Heavy-chain mutants of an antibody Fv against a CSD domain-containing protein

The target was a CSD domain-containing protein from Chloroflexota, with the sequence: MPYRDTWATCEKCGKQFIFTVEEQRRLNDLGFGVETPSLCPDCLRAEELTPGPHDGVVKWYDPDKGYGFIIQRSGNEIFFHRSGIGVTGPDRLRIKDGARVSYRVAPSGKGPQAVDVVPLEEEEGGPE

The starting Fv had these heavy-chain (HC) and light-chain (LC) sequences, each numbered sequentially: VH: QVQLQESGPGLVKPSETLSLTCTVSGFKIGFFALHWVRQAPGKGLEWLGVISSFEPPSYNTPFTSRLTISVDTSKNQFSLKLSSVTAADTAVYYCAREDSPSALHWGQGTLVTVSS VL: EIVLTQSPDFQSVTPKEKVTITCRASQSVGTDLHWYQQKPDQSPKLLIKHATTLESGIPSRFSGSGSGTDFTLTINSLEAEDAATYYCQQGVNGRVTFGQGTKLEIK

Computed backbone of the complex, before any changes:
């Protein structure tokens, strides 16, 4: 295993926490990059409710239903509707399961949702 | 971890209203599609209905006159009310969340007996 | 309403054997077909989603195939713990139906 548990200190609240092997593996598998986090889990979850922008990974998107969910860096999930997709034409097809995306958070009566959802370039190549 | 737990009275008298609450943890329910399913003893699975993000609740046809599904986002709970119950409504009741389109993650289930 | 018909209703099977359960839909469900395992006094557990996708934590001896109207759940080398009732489920247009179930018992 290339990963080991690492102690980290939250830049916002000052708490020490463990960046576990399990978390490192999860982040790597999703494509987030495996840097020591600057925020503890609680502060990260709070930051993810701010307008952003944020990065995430599409958990699933169903074009027929017109909505899906994004996995946030914390492991939480945030809803998005097709009207919140921030690209047009062929680029909309890049919003699919497993895609890395940038998004902003907007409030709604049912809770926060992602808007301005746009695909991010993958490390192995550009959009085409 | 996503978890769902049903709660409510295990015994309901005929003609009364069966009322169940599903309490969830590990997610905020506001946008998820949330289902109720039941299973009479020794029988198969019977879908009761769903509440989803953009539409009013959808109920299985036999239940449309008796069933209400509702969500309380402030308590992170959703509920089922089934009016005018009879012995035929005796079943294990499950709540469930969609983890992906139409694929369900189930609660533990709670037995409700309708008896005098 | 989309009716799902499973076959067989019941099967007594020997450990290590390959088991095949079928589910036939009365009209096309595309790949909107899911498989659940239910042991006595337990809730259903998702095995296969969207016809072919193995759920996380499910042993690789389980697999699913099919699309449209004809679907198959396969257990390639049956274990004693696989004795259970199996259900298929569709949810097209947000309306769910289940197959009648297939009970597997160990000889």
């Amino acid at each position: 295993m290339p990963y080991r548990d690492t102690w980290a200190t939250c830049e916002k609240c000052g708490k020490q926490f463990i960046f576990t092997v399990e978390e490192q593996r999860r982040l790597n598998d999703l494509g987030f990059g495996v840097e020591t986090p600057s925020l503890c889990p609680d502060c990260l979850r709070a930051e993810e409710l701010t307008p952003g922008p944020h990065d995430g990974v599409v958990k699933w998107y169903d074009p027929d239903k017109g909505y899906g969910f994004i996995i946030q860096r914390s492991g939480n999930e945030i809803f998005f509707h097709r009207s919140g997709i921030g690209v047009t034409g062929p680029d909309r097809l890049r919003i699919k399961d497993g895609a890395r995306v940038s998004y902003r958070v907007a409030p709604s009566g049912k809770g926060p949702q992602a808007v301005d959802v746009v695909p991010l370039e993958e490390e192995e190549g550009g959009p085409e | 971890q996503v978890q769902l737990q049903e709660s409510g009275p295990g015994l309901v008298k005929p003609s009364e209203t069966l009322s169940l609450t599903c309490t969830v943890s590990g997610f905020k329910i506001g946008f998820f599609a949330l289902h109720w399913v039941r299973q009479a003893p020794g029988k198969g699975l019977e879908w009761l209905g769903v509440i989803s993000s953009f539409e009013p609740p959808s109920y299985n046809t036999p239940f449309t006159s008796r069933l209400t599904i509702s969500v309380d986002t402030s308590k992170n709970q959703f509920s089922l009310k089934l009016s005018s119950v009879t012995a035929a409504d005796t079943a294990v009741y499950y709540c469930a969340r969609e983890d992906s389109p139409s694929a369900l993650h189930w609660g533990q289930g709670t037995l409700v007996t309708v008896s005098s | 309403e989309i009716v799902l018909t499973q076959s067989p209703d019941f099967q007594s099977v020997t450990p290590k054997e390959k088991v095949t359960i079928t589910c036939r839909a009365s009209q096309s469900v595309g790949t909107d077909l899911h498989w659940y395992q239910q042991k006595p006094d337990q809730s259903p557990k998702l095995l296969i989603k969207h016809a072919t996708t193995l759920e996380s934590g499910i042993p690789s001896r389980f697999s699913g195939s099919g699309s449209g109207t004809d679907f198959t759940l396969t257990i390639n080398s049956l274990e004693a713990e696989d004795a259970a009732t199996y259900y298929c489920q569709q949810g097209v247009n947000g309306r769910v139906t289940f197959g009648q179930g297939t009970k597997l018992e160990i000889k």

All structures and binding effects described here were computed, not measured, and would need to be confirmed by experiment.

The first mutant, HC S100I in CDR-H3, was predicted to bind far worse than the starting Fv. HC S100 had rested against target W60, whereas the isoleucine mutant could not be placed reliably on the target, so its contacts were unknown. A bulky, β-branched side chain may have been hard to fit where a small serine met the indole ring. The starting Fv remained the parent sequence.

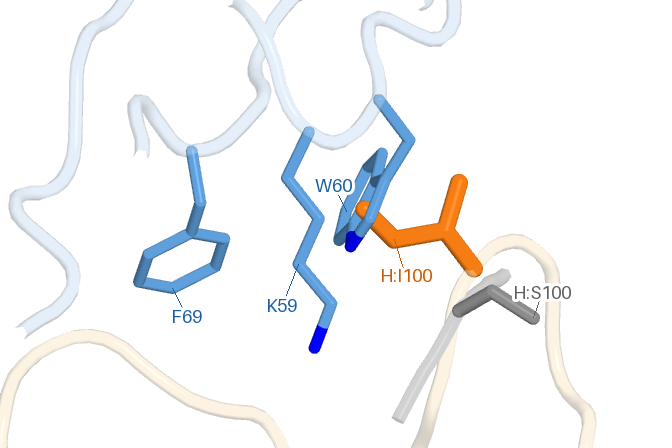
HC S100I overlaid on the parent pose, with the old side chain in gray, the new one in orange and target K59, W60 and F69 in blue. Each close-up shows one of several predicted models, with close polar atoms joined by dashes; the discussion ignores those that don't recur across predictions.

HC F32Y, in CDR-H1, gave higher predicted affinity. The phenylalanine had lain against target F69, and the tyrosine kept that contact while adding a hydrogen bond to target E77. Because the two side chains differ only by a hydroxyl group, the gain probably came from offering a donor to the nearby carboxylate without giving up the aromatic packing. This mutant became the parent sequence.

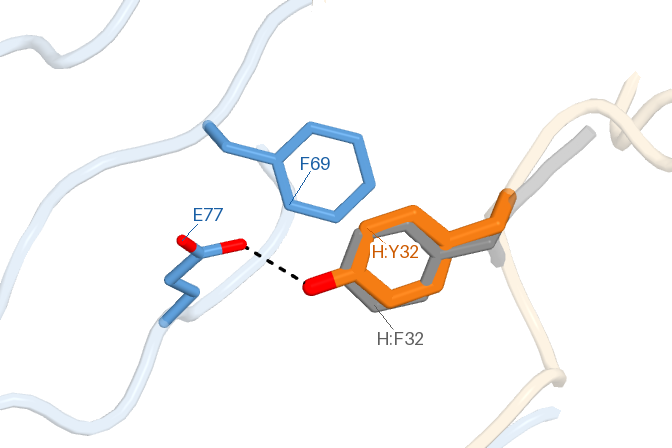
HC F32Y with target F69 and E77.

In CDR-H3, HC P101R was predicted to impair binding. The arginine preserved the proline's contact with target W60 and added a hydrogen bond to the backbone of target Y61 and a salt bridge to target D97. Nearby, HC D99 gained a salt bridge to target K59 but lost its backbone hydrogen bond to target W60. The new polar contacts apparently did not make up for that loss, or for replacing a rigid residue with a long, flexible one that is costly to order and desolvate. The proline was retained.

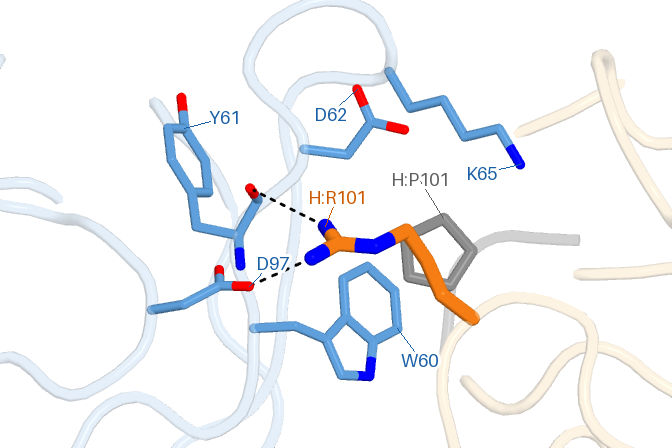
HC P101R with target W60, Y61, D62, K65 and D97.

Predicted binding was stronger with HC S52E in CDR-H2. The serine had made no consistent contact with the target, but the longer, negatively charged glutamate formed a salt bridge with target K65 and a hydrogen bond with target Y67. These interactions seemed to outweigh two losses in the same loop, the backbone hydrogen bond between HC S53 and target K110 and the packing of HC F54 against target Y67. The mutation joined HC F32Y in the parent sequence.

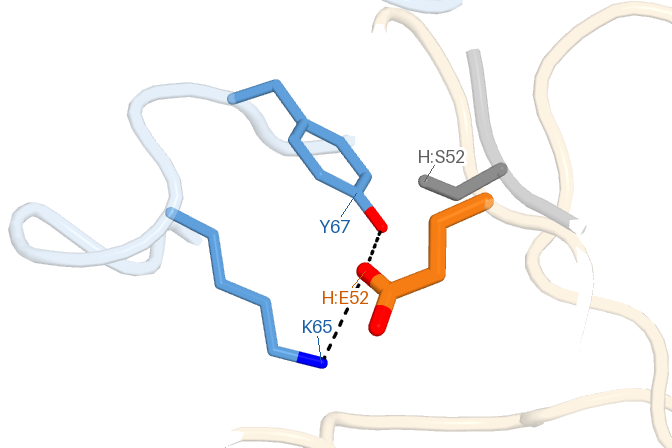
HC S52E with target K65 and Y67.

Removing that side chain with HC E52G lowered predicted affinity. The bonds to target K65 and Y67 disappeared, and the glycine only grazed target K110. HC S53 recovered its backbone hydrogen bond to target K110, and HC F54 again met target Y67. This essentially reversed the previous exchange and suggested that the glutamate's two interactions were worth more than the two they displaced. The parent sequence kept HC E52.

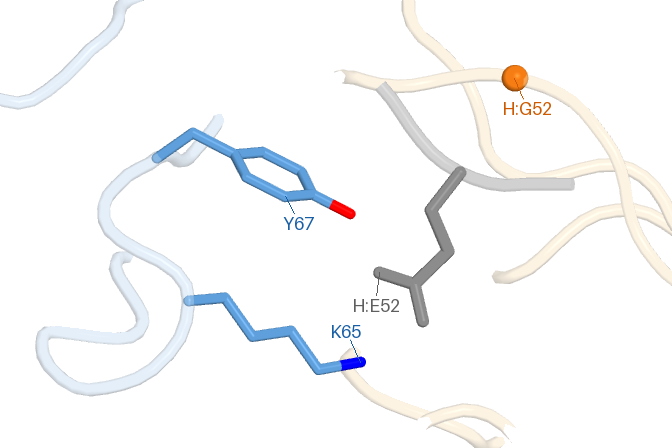
HC E52G with target K65 and Y67.

The CDR-H1 mutation HC Y32E was predicted to be highly damaging. The glutamate still touched target F69, but the hydrogen bond to target E77 was gone. A backbone hydrogen bond between HC S53 and target K110 and a salt bridge between HC D99 and target K59 appeared without rescuing the mutant. Glutamate offers a phenyl ring much less nonpolar surface than tyrosine does, and its charge may also have been unfavorable near target E77. The mutation was not carried forward.

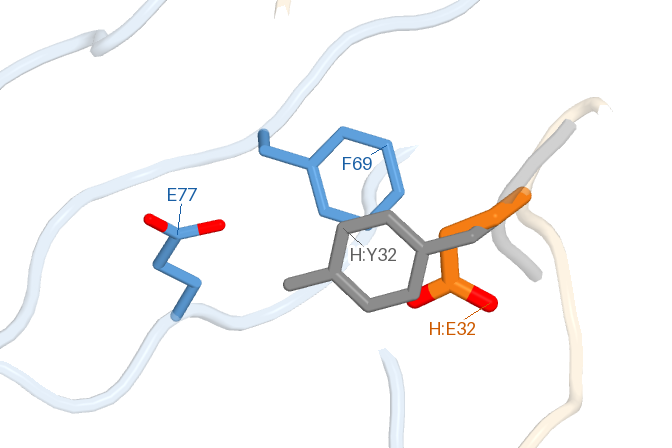
HC Y32E with target F69 and E77.

HC E98D, which shortened an acidic side chain in CDR-H3, made predicted binding much weaker. In the parent sequence, HC E98 formed a salt bridge with target K65, the lysine also engaged by HC E52. No dependable model of the mutant complex was obtained. Aspartate has the same charge but one fewer methylene group, so a loss of reach or a change in loop conformation were plausible causes. HC E98 stayed in place.

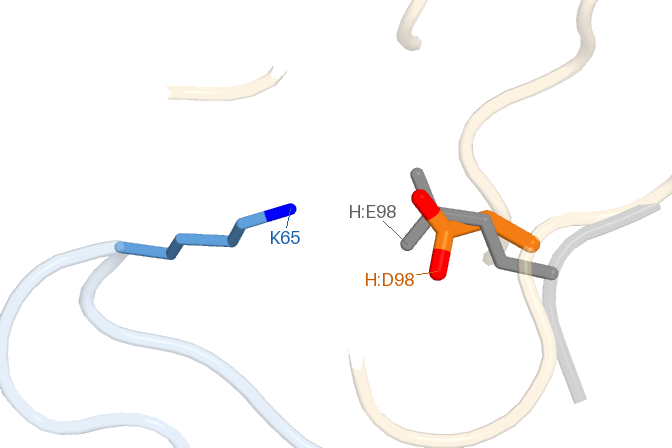
HC E98D overlaid on the parent pose, with target K65.

With HC Y32N, predicted affinity was far lower than that of the parent sequence. The asparagine contacted target F69 but made no hydrogen bond to target E77. HC F31 also lost its contact with target F69, and HC E52 lost its hydrogen bond to target Y67. New contacts hinted at a shifted interface: HC V2 lay against target E77, HC G26 made a main-chain hydrogen bond with the same residue, and HC K28 met target P112. Since asparagine is neutral, charge repulsion could not account for both this result and that of HC Y32E, and loss of the aromatic ring was the likelier common cause. The tyrosine was kept.

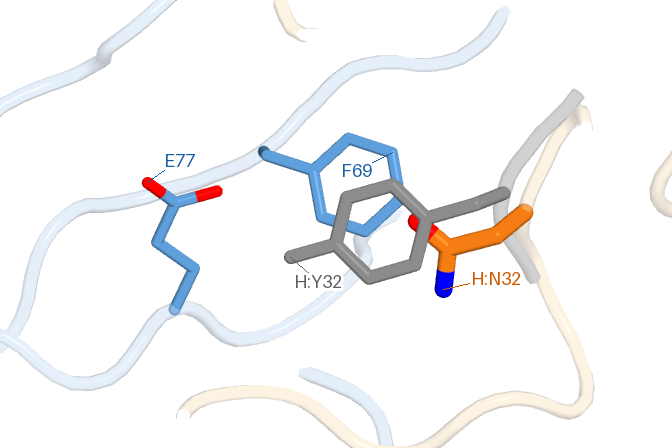
HC Y32N with target F69 and E77.

The reversion HC Y32F was predicted to bind worse than the parent sequence. Packing against target F69 persisted, and the only contact lost was the hydrogen bond to target E77. This isolated the contribution of the hydroxyl group, now in the presence of HC E52. The penalty was smaller than with glutamate or asparagine, consistent with separate contributions from the ring and the hydroxyl. The parent sequence was unchanged.

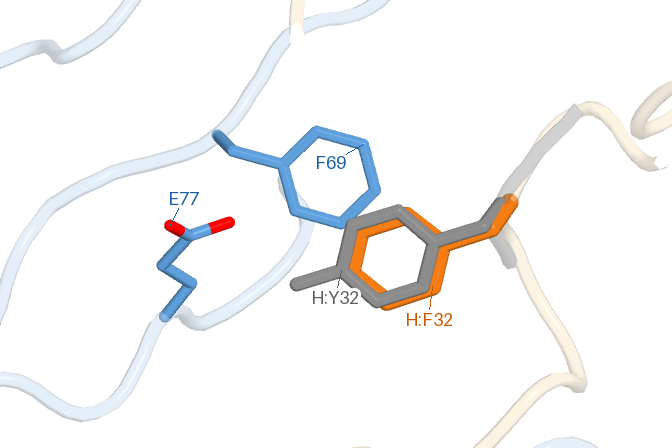
HC Y32F with target F69 and E77.

In CDR-H2, HC S53P was predicted to improve binding. The serine had made only glancing contact with target F79 and K110, whereas the proline ring sat against target Y67. Around it, HC G30 gained a backbone hydrogen bond to target K110, HC F54 packed against the same lysine, and HC P101 reached target K65. The contacts of HC F31 with target Q113 and of HC F54 with target H81 were lost. Proline presents a compact nonpolar face to aromatic rings and restricts the backbone, and either property may have helped seat the loop. The mutation was added to the parent sequence alongside HC F32Y and S52E.

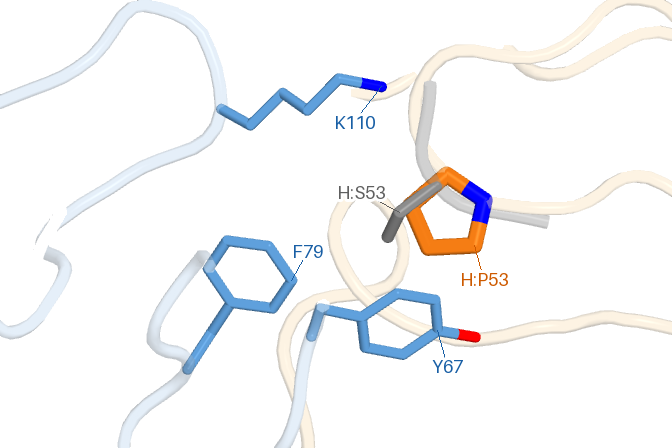
HC S53P with target Y67, F79 and K110.

HC P101A in CDR-H3 was predicted to impair binding severely. The proline had contacted target W60, D62 and K65, and the alanine mutant had no well-defined bound arrangement. Alanine lacks both the ring surface and the backbone constraint of proline, which may have unsettled the stretch of CDR-H3 lying along target W60. The mutant was set aside.

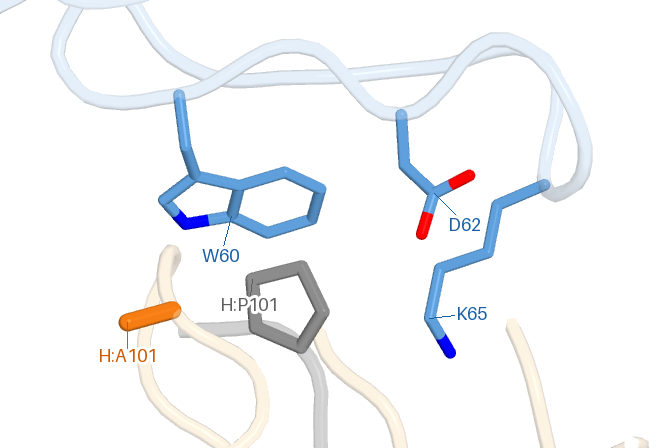
HC P101A overlaid on the parent pose, with target W60, D62 and K65.

Predicted binding was weaker for HC G30D in CDR-H1. The aspartate kept the glycine's backbone hydrogen bond to target K110 and also packed against that lysine, though without forming a salt bridge. The contacts therefore did not explain the result. The loop may have needed the conformational freedom of glycine, or the carboxylate may have been partly desolvated without compensation. HC G30 was retained.

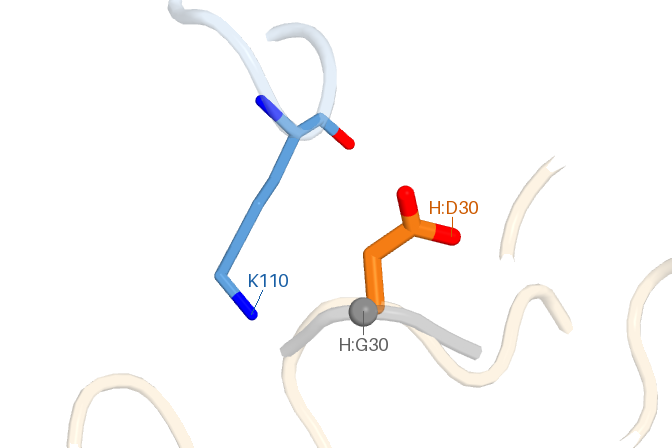
HC G30D with target K110.

The CDR-H2 mutant HC P53V had lower predicted affinity than the parent sequence. Valine maintained the contact with target Y67, added one with target F79 and made a backbone hydrogen bond to target K110. HC F54 moved from target K110 to target Y67 and H81, while HC E52 lost its hydrogen bond to target Y67 and HC P101 lost contact with target K65. As both serine and valine ranked below proline, the benefit at this position probably depended more on loop shape than on nonpolar contact alone. The parent sequence kept HC P53.

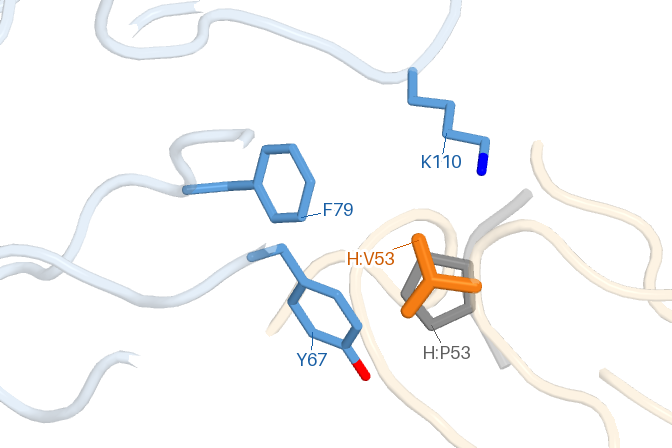
HC P53V with target Y67, F79 and K110.

HC P101N was predicted to bind far worse. The position of this mutant on the target was too uncertain to show what became of the proline's contacts with target W60, D62 and K65. Arginine, alanine and asparagine had each fallen short of proline, pointing to a role for its ring in shaping CDR-H3. The milder effect of arginine might have reflected its additional contacts, although it was tested in an earlier parent sequence. The asparagine was not adopted.

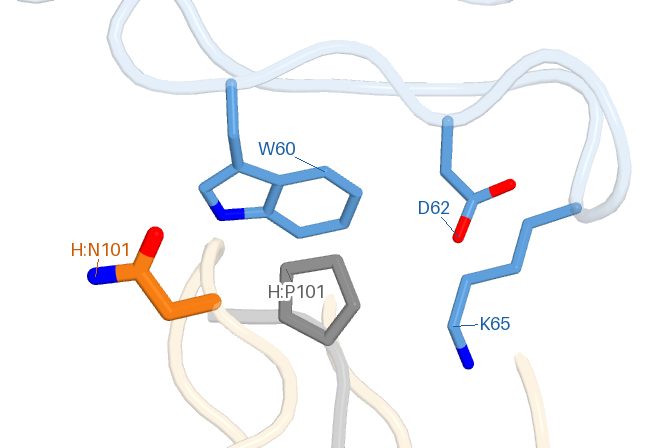
HC P101N overlaid on the parent pose, with target W60, D62 and K65.

In CDR-H1, HC F31D gave much lower predicted affinity. The phenylalanine had nestled among target F69, F79, K110, G111 and P112, and no reliable complex emerged for the aspartate mutant. A small, charged side chain was presumably a poor match for a patch formed largely by aromatic rings, glycine and proline, even with a lysine nearby. HC F31 remained in the parent sequence.

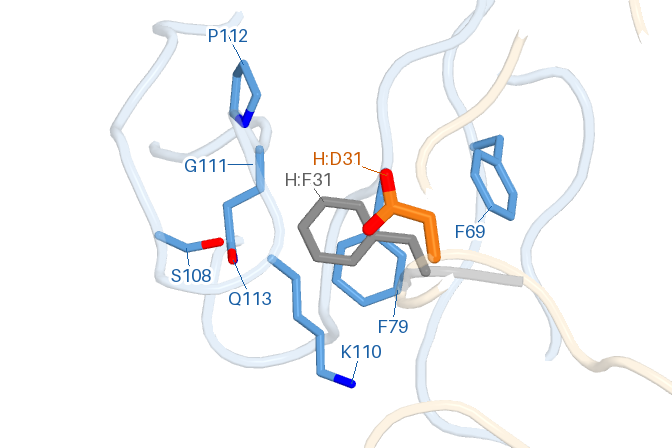
HC F31D overlaid on the parent pose, with target F69, F79, K110, G111 and P112.

HC E52F in CDR-H2 was predicted to be very damaging. The phenyl ring lay against target K65 and Y67 but could form neither the salt bridge nor the hydrogen bond that glutamate had made with them. HC P53 gained a contact with target F79, and HC P101 lost its contact with target K65. Together with the serine and glycine results, this suggested that the site favored a charged hydrogen-bond acceptor, and that bulk without those interactions carried an added cost. The glutamate was retained.

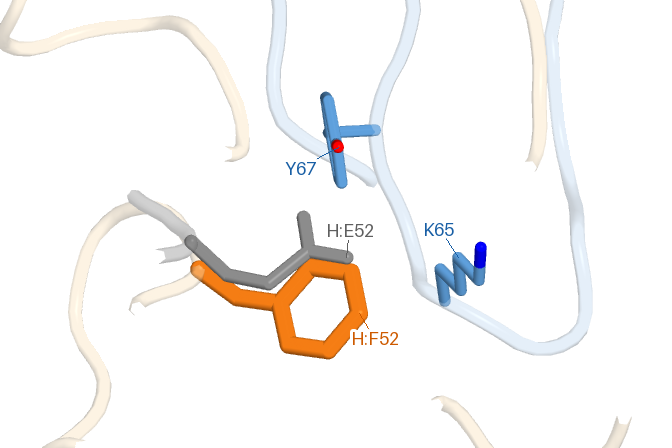
HC E52F with target K65 and Y67.

The best design overall combined HC F32Y, S52E and P53 in place of S53, with an unchanged LC. It was predicted to bind far better than the starting Fv, and its interface was modelled with moderate confidence. Its sequences were: VH: QVQLQESGPGLVKPSETLSLTCTVSGFKIGFYALHWVRQAPGKGLEWLGVIEPFEPPSYNTPFTSRLTISVDTSKNQFSLKLSSVTAADTAVYYCAREDSPSALHWGQGTLVTVSS VL: EIVLTQSPDFQSVTPKEKVTITCRASQSVGTDLHWYQQKPDQSPKLLIKHATTLESGIPSRFSGSGSGTDFTLTINSLEAEDAATYYCQQGVNGRVTFGQGTKLEIK

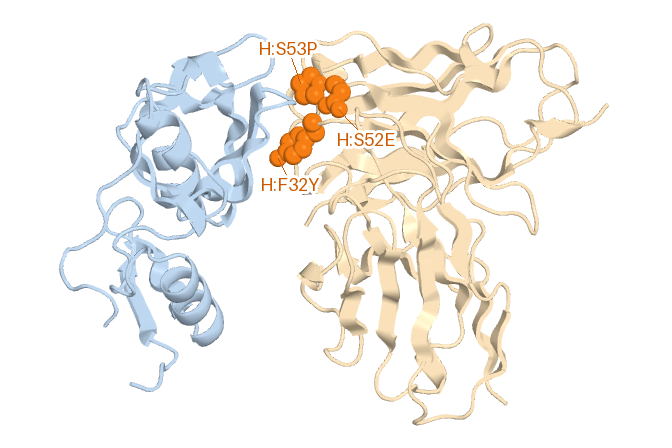
The whole final complex, with the target in pale blue, the Fv in pale orange and the side chains introduced by HC F32Y, S52E and S53P as orange spheres.

Overall, the predictions favored a binder that covered the aromatic residues on the target's strands, W60, Y67, F69 and F79, and supplied polar partners for target K59, K65, E77 and K110. The three HC loops carried this interface. In CDR-H1, the preferred residues were HC G30, with its backbone bond to target K110, an aromatic HC F31 against target F69, F79 and the K110 to P112 segment, and HC Y32, whose ring met target F69 and whose hydroxyl could reach target E77. In CDR-H2, the models favored an acidic HC E52 linking target K65 and Y67, followed by a rigid HC P53 against target Y67. In CDR-H3, they favored the full length of glutamate at HC E98 for target K65, and a small HC S100 and the ring of HC P101 against target W60. HC F54 packed against target F79 and K110, and HC D99 made backbone hydrogen bonds to target K59 and W60, but neither was varied.

The predictions argued against exchanging the rings at HC 31 and 32 for nonaromatic polar side chains, removing the carboxylate at HC 52, shortening HC E98, placing aspartate at HC 30 or isoleucine at HC 100, and replacing either interface proline. Additional contacts alone were a poor guide, since HC P101R, G30D and P53V each added some at the mutated position and still lowered predicted affinity.